Client: My target is a bacterial alkyl hydroperoxide reductase subunit C/thiol specific antioxidant domain-containing protein. How does a minibinder grip a site where acidic side chains, costly to strip of water, lie among hydrophobic ones and exposed backbone?

Target: MIYKNEEFDLIDEFIDIGYMAEDIEVKDLDDKDLLVKKSNEKRTIQIFLSFPNYEEFKDEINFFDEFINSAKVDISTYLIFDKKINTPKFKKLITIFDTNEDFASLYGTKIVNGKYENCLTKALFIIGKDGAIYHIDMPTNLEKEFNLDVVRVELNRAYQSYTGVGCH

Starting binder, 76 residues: HRRFRGRTERERLLVELKRLAREYVNQLAGEEGRYDLLRFIKAQIEFMNEEELRREIEELKRIIRELDELERRRRQ

In silico complex, binder last:
Amino acid sequence: MIYKNEEFDLIDEFIDIGYMAEDIEVKDLDDKDLLVKKSNEKRTIQIFLSFPNYEEFKDEINFFDEFINSAKVDISTYLIFDKKINTPKFKKLITIFDTNEDFASLYGTKIVNGKYENCLTKALFIIGKDGAIYHIDMPTNLEKEFNLDVVRVELNRAYQSYTGVGCH
Amino acid sequence: HRRFRGRTERERLLVELKRLAREYVNQLAGEEGRYDLLRFIKAQIEFMNEEELRREIEELKRIIRELDELERRRRQ
Repeated sequence: MIYKNEEFDLIDEFIDIGYMAEDIEVKDLDDKDLLVKKSNEKRTIQIFLSFPNYEEFKDEINFFDEFINSAKVDISTYLIFDKKINTPKFKKLITIFDTNEDFASLYGTKIVNGKYENCLTKALFIIGKDGAIYHIDMPTNLEKEFNLDVVRVELNRAYQSYTGVGCH
Repeated sequence: HRRFRGRTERERLLVELKRLAREYVNQLAGEEGRYDLLRFIKAQIEFMNEEELRREIEELKRIIRELDELERRRRQ
């Protein structure tokens, strides 16, 4: 992993595409406990999106908010940081804080050394309505923006794979 | 608890190469076969020794940098 010419390592990764996602206990902007379940009651596709901090990644974060806002279907998109920070209110992104390290440890996103130690790496997970992981993107160079064409393809695939109520 | 034992060098190289393989496959953008390709590559990685892992890591990093450069030029 590299960012701004500095190398760093991540915590061990045990999750993979095709596995069931894991529920995470997080804090919201009001410092209230929130359980984010892998399969929510609204039965939306979910995105878990993390960055090391807001200030260095704000242009990409705001661009992602516009991308989700333009979607024709409801997508529950969580913007995840390791600790409580100030962010603006977004159109679609739901800011949450991984203060319990549930996301960090279960999804393998924690930076374990270097300048950004204990921050979350740049990562994107697409979770289908069934709670399964359809896509994982954790760029080795954090200056690289997510490819939204790939994200769009994988969101469409996740949407098409869930038929909803399969019976009466 | 696993943290107290630490990872072996080979285990660390395996994790790194598998992450690079996923990143590479993600850049191949397409609907068909990408997940199956990644599974196949990960299976081949399990048979590599440390020297092979280091060599493949460096090669895959080079390929990803070239793909990133091509994508950046396309946007210009």

Consultant: We can judge round by round, comparing each variant with the incumbent, the best design so far. All structures and outcomes here are computed, with nothing measured in a lab.

Client: Is the R34Q, R75P variant a weaker or stronger partner?

Consultant: Much weaker, by prediction. The binder's Arg34, on helix 2, forms a salt bridge with target Glu154; the variant has no reliable placement. Glutamine loses that charge and proline may disrupt helix 3, so either could be responsible.

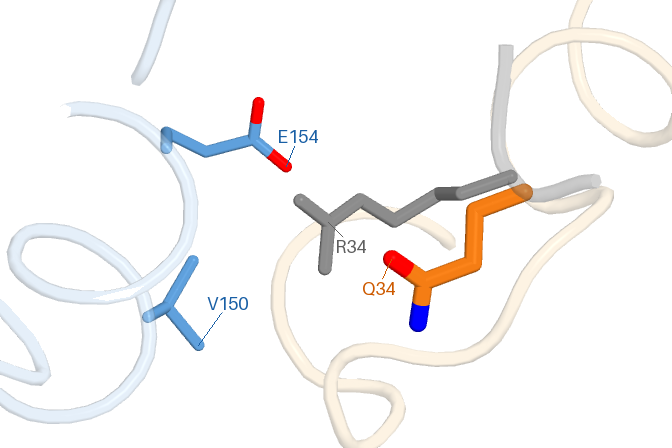
R34Q laid onto the earlier pose near Val150 and Glu154, with the old side chain gray, the new orange and target residues blue. In every panel, a dashed line is a polar contact in that particular model; some don't hold up in repeat predictions, and the text doesn't count them.

Client: After G30I, does binding go down?

Consultant: No, predicted binding stays level. The binder's loop residue Gly30 grazes target Val153, and isoleucine finds no lasting contact. New contacts elsewhere bring no net benefit, so the starting design stays.

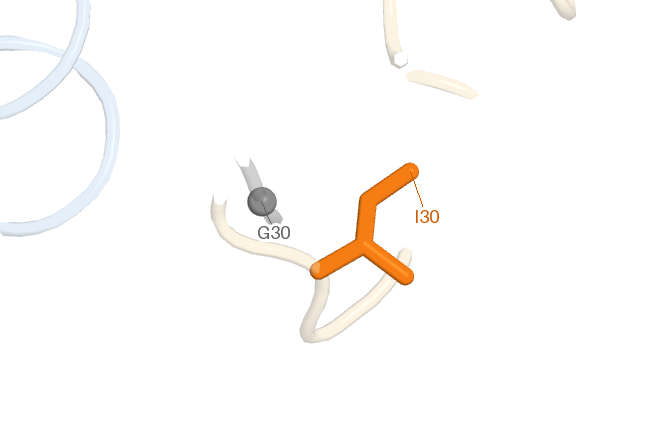
G30I, with no target residue near enough to draw.

Client: True or false: R19I would favor binding.

Consultant: False; it is predicted to disfavor binding. Arg19, on the binder's helix 1, lies against target Leu10, hydrogen-bonds to the Ile11 backbone and pairs with Glu13. Isoleucine offers neither charge nor side-chain donors, which may explain its uncertain docking.

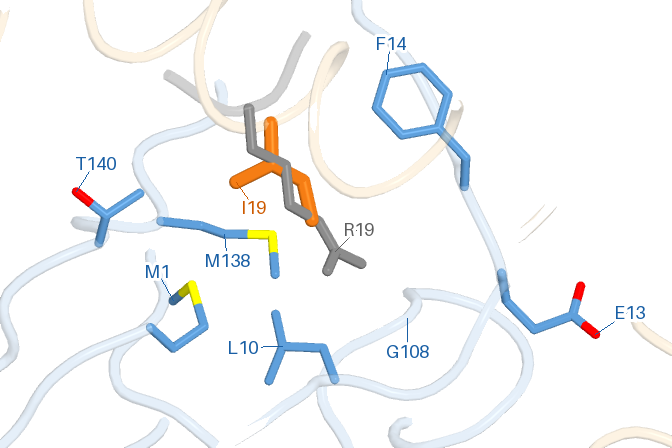
R19I among target Leu10, Glu13, Phe14 and Gly108.

Client: Categorise R7Y, R19E, E23P and Y35N together: affinity-enhancing, reducing or neutral?

Consultant: Strongly reducing, in the model, with no dependable pose. Originally, binder Arg7 pairs with target Asp12, Glu23 hydrogen-bonds to target Thr140, and Tyr35 holds target Ile17. Putting an acid at 19, facing target Glu13, and a proline in helix 1 both look harmful, but neither is isolated.

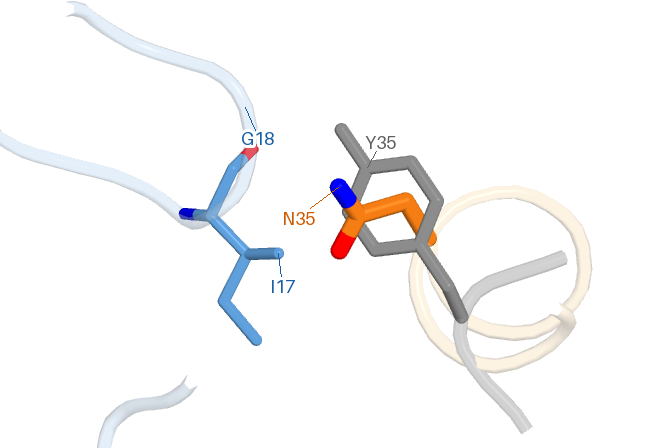
Y35N laid onto the earlier pose beside target Ile17 and Gly18.

Client: With R2E, R19G, R22H and D68E, would you call the binder stronger or weaker?

Consultant: Far weaker, as predicted, and its position is unresolved. The binder gives up Arg19 and Arg22, both paired with target Glu13, while Glu68 keeps the charge that Asp68 offers target Lys144. Losing positive charge beside an acidic loop is a plausible cause.

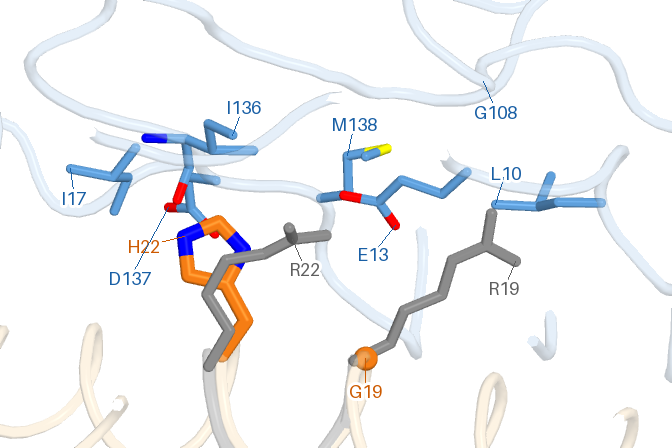
R22H and R19G laid onto the earlier pose near target Leu10, Glu13 and Ile136.

Client: Does N26Q make a weaker or stronger partner?

Consultant: Much weaker, the prediction says. Asn26, on the binder's helix 1, hydrogen-bonds to the backbone of target Ile136, in a strand. Glutamine has the same amide but yields no trustworthy pose, suggesting that one extra carbon spoils the fit.

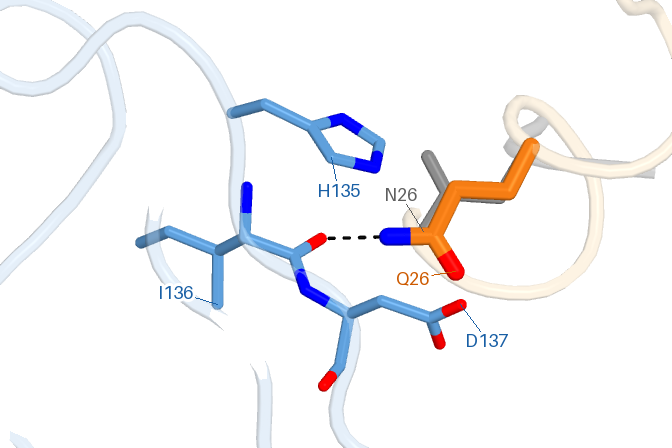
N26Q beside target His135, Ile136 and Asp137.

Client: Does binding drop after Y35H?

Consultant: No, it is expected to hold level. On the binder's helix 2, tyrosine contacts target Ile17 and its backbone; histidine instead hydrogen-bonds to target Glu154 and Arg157. The trade seems even, and the starting design remains.

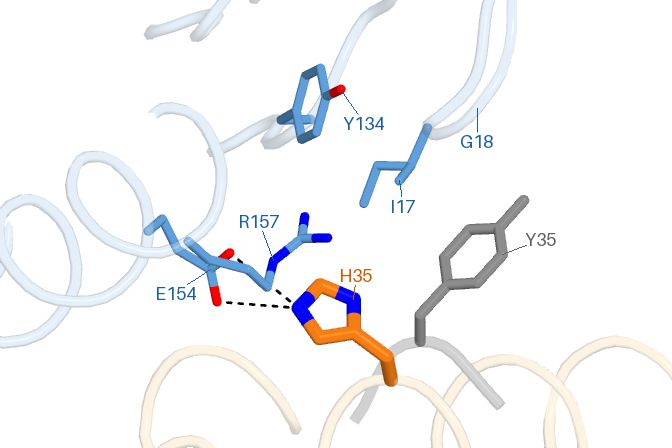
Y35H among target Ile17, Glu154 and Arg157.

Client: True or false: R7N, L20N, R22Y and N26T together would favor binding.

Consultant: False; predicted binding falls sharply, and no convincing complex emerges. The binder loses the arginines paired with target Asp12 and Glu13, the leucine against target Thr140, and the amide reaching target Ile136. Position 26 already looks sensitive, but the blame cannot be divided.

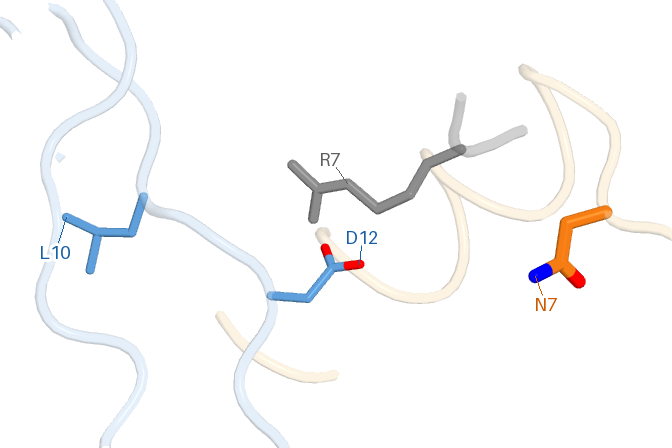
R7N laid onto the earlier pose near target Leu10 and Asp12.

Client: Where does L20Y with Y35N fall: enhancing, reducing or neutral?

Consultant: Neutral for predicted affinity, so neither is kept. Binder Tyr20 rests on target Thr140 as leucine does, while Asn35 exchanges target Ile17 for a hydrogen bond to Glu154, and the pose shifts. Both positions seem accommodating.

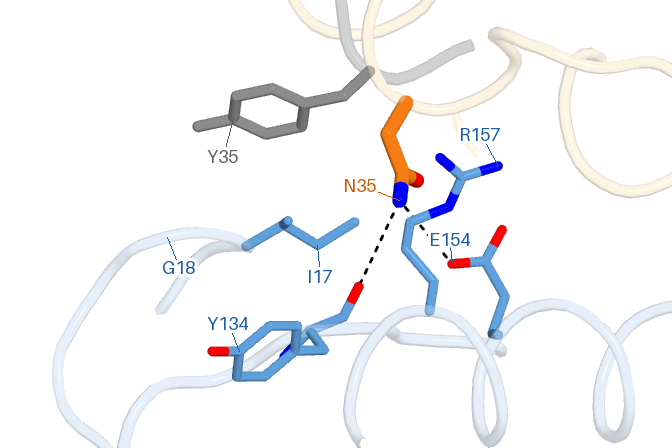
Y35N among target Ile17, Glu154 and Arg157.

Client: If R12K, Q27I, G30I and Y35H were made, stronger or weaker?

Consultant: Much stronger, by prediction, and all four enter the incumbent. Binder His35 again reaches target Glu154 and Arg157. Lys12 and Ile30 make no lasting contact, and Ile27, like glutamine, only brushes target Lys144. Elsewhere, binder Arg22 gains target Asp16 and Ile17, and Arg7 gains the Glu13 backbone. G30I and Y35H are each neutral alone, and the contacts don't reveal which changes produce the gain.

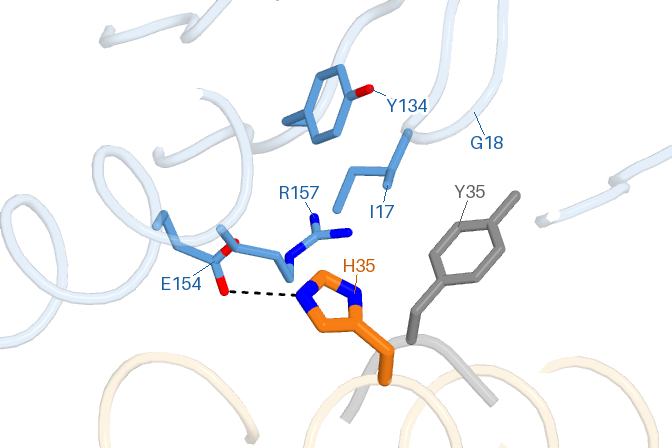
Y35H in the combined variant, near target Tyr134, Glu154 and Arg157.

Client: Is the R22H, D68I variant a weaker or stronger partner?

Consultant: Stronger, it appears from the model, and both are kept. Binder His22 gives up arginine's salt bridges to target Glu13 and Asp16, but hydrogen-bonds to Asp16 and nestles against Phe14, Ile17 and Ile136. On helix 3, Ile68 replaces a salt bridge to target Lys144 with packing. Exposed ion pairs compete with water, so nonpolar contact may be worth more here, though neither change is tested alone.

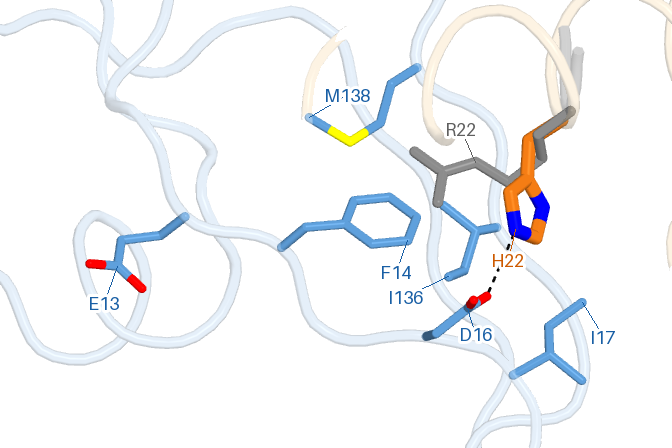
R22H among target Phe14, Asp16, Ile17 and Ile136.

Client: After R7K, does binding decline?

Consultant: No, it stays level in the prediction. In the binder's opening loop, lysine loses arginine's hydrogen bond to the backbone of target Asp12 but keeps the salt bridge to Glu13. Charge may suffice; the incumbent retains arginine.

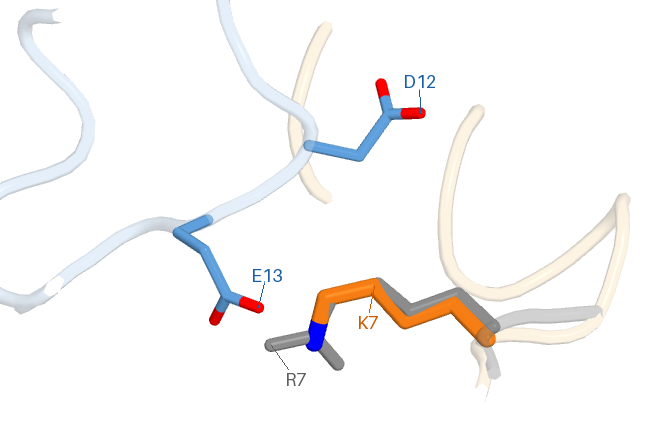
R7K beside target Asp12 and Glu13.

Client: True or false: V15I would favor binding.

Consultant: True, as modelled, and it joins the incumbent. Both side chains on the binder's helix 1 sit against target Asp12, Glu13 and Phe14, so isoleucine's extra carbon may fill the space better. Binder Lys12 also gains a salt bridge to target Asp12, while His22 loses touch with target Phe14.

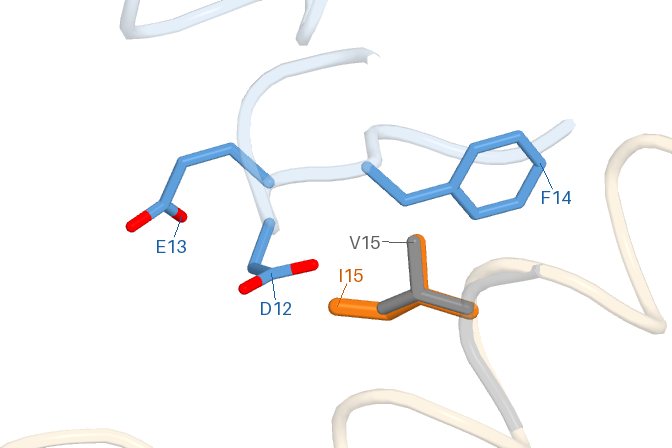
V15I against target Asp12, Glu13 and Phe14.

Client: How would you categorise E23W with I27M?

Consultant: Strongly affinity-reducing, by prediction, leaving no credible pose. Binder Glu23 lies against target Pro139 and hydrogen-bonds to Thr140's side chain and backbone, while Ile27 now rests on target Lys144. Bulky tryptophan cannot accept those bonds, making it the likelier culprit, though methionine may contribute.

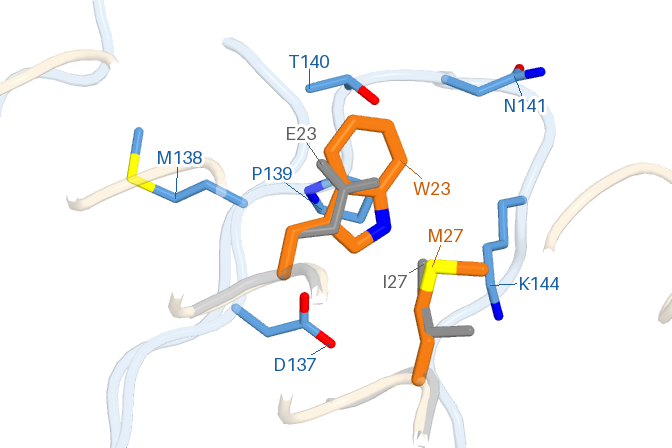
E23W and I27M laid onto the earlier pose near target Pro139, Thr140 and Lys144.

Client: Would L38A give a stronger or weaker binder?

Consultant: A far weaker one, the model suggests. Leu38, on the binder's helix 2, only skims target Ile17, and alanine makes no stable contact. Yet binder His22 loses target Ile136, and His35 loses its hydrogen bond to target Glu154. Leucine may brace the helices that present those residues.

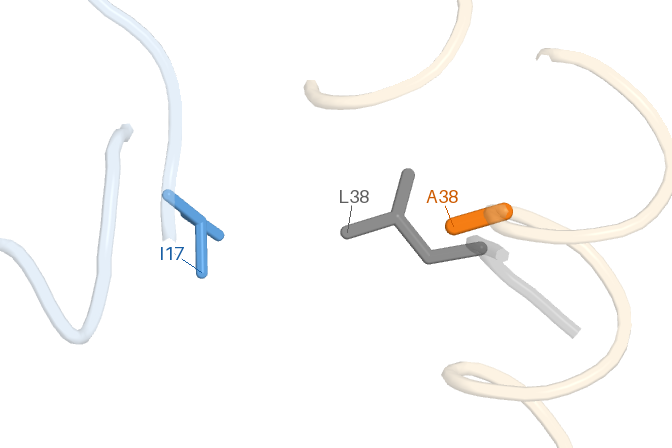
L38A near target Ile17.

Client: Is the R7M, R34K variant a weaker or stronger partner?

Consultant: Weaker, according to the prediction. Binder Met7 touches target Asp12 but loses arginine's backbone hydrogen bond and its salt bridge to Glu13. Lys34 keeps the pairing with target Glu154 and adds a hydrogen bond to His135. That points toward the lost charge at 7, without isolating it.

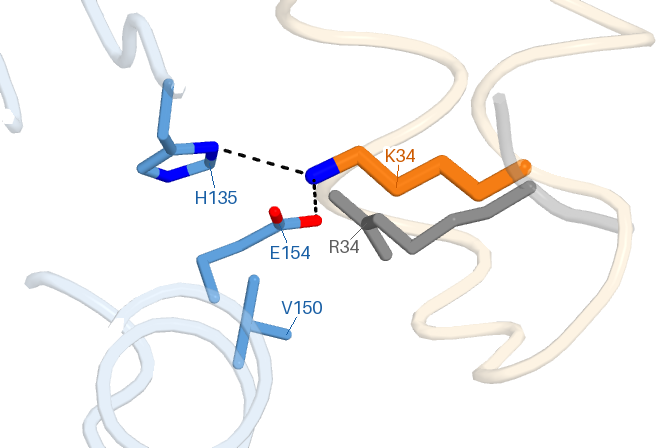
R34K among target His135, Val150 and Glu154.

Client: With R7K and H22R, does binding go down?

Consultant: Yes, predicted binding goes down. Binder Lys7 holds the backbone of target Asp12 but loses Glu13. Arg22 forms a salt bridge with target Asp16 yet loses histidine's contact with Ile17, and binder Ile15 slips off target Glu13. R7K alone is neutral on an earlier incumbent, so H22R is the stronger suspect.

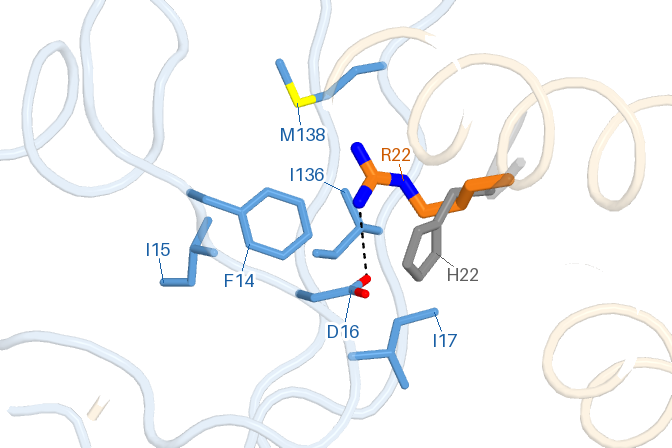
H22R among target Phe14, Asp16, Ile17 and Ile136.

Client: Which design comes out best?

Consultant: The one carrying R12K, V15I, R22H, Q27I, G30I, Y35H and D68I. It is predicted to bind far better than the start, with a confidently modelled interface.

Final binder: HRRFRGRTEREKLLIELKRLAHEYVNILAIEEGRHDLLRFIKAQIEFMNEEELRREIEELKRIIRELIELERRRRQ

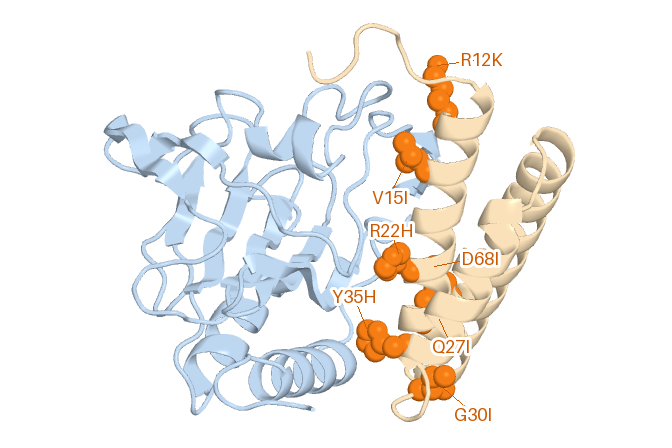
The whole final complex, target pale blue and binder pale orange, with side chains that differ from the start as orange spheres.

Client: So what does this target want from a binder?

Consultant: The predictions favor positive charge facing its acidic loop around Asp12 and Glu13: arginine at binder position 19, which also bonds to target backbone, and a basic residue at 7. Helix 1 carries much of the interface. It does best with isoleucine at 15 against target Phe14, probably histidine at 22 against Ile17 and Ile136, asparagine's short amide at 26 for the strand backbone, and glutamate at 23 for Thr140.

On helix 2, they favor a basic residue at 34 for target Glu154 and leucine at 38, apparently as support. Isoleucines at 27 and 68 accompany gains and rest on target Lys144, while binder positions 20, 30 and 35 tolerate the alternatives seen in neutral rounds. The predictions argue against removing the charge at 19, lengthening 26 or shrinking 38 and, less certainly, against bulk at 23 or proline within the helices.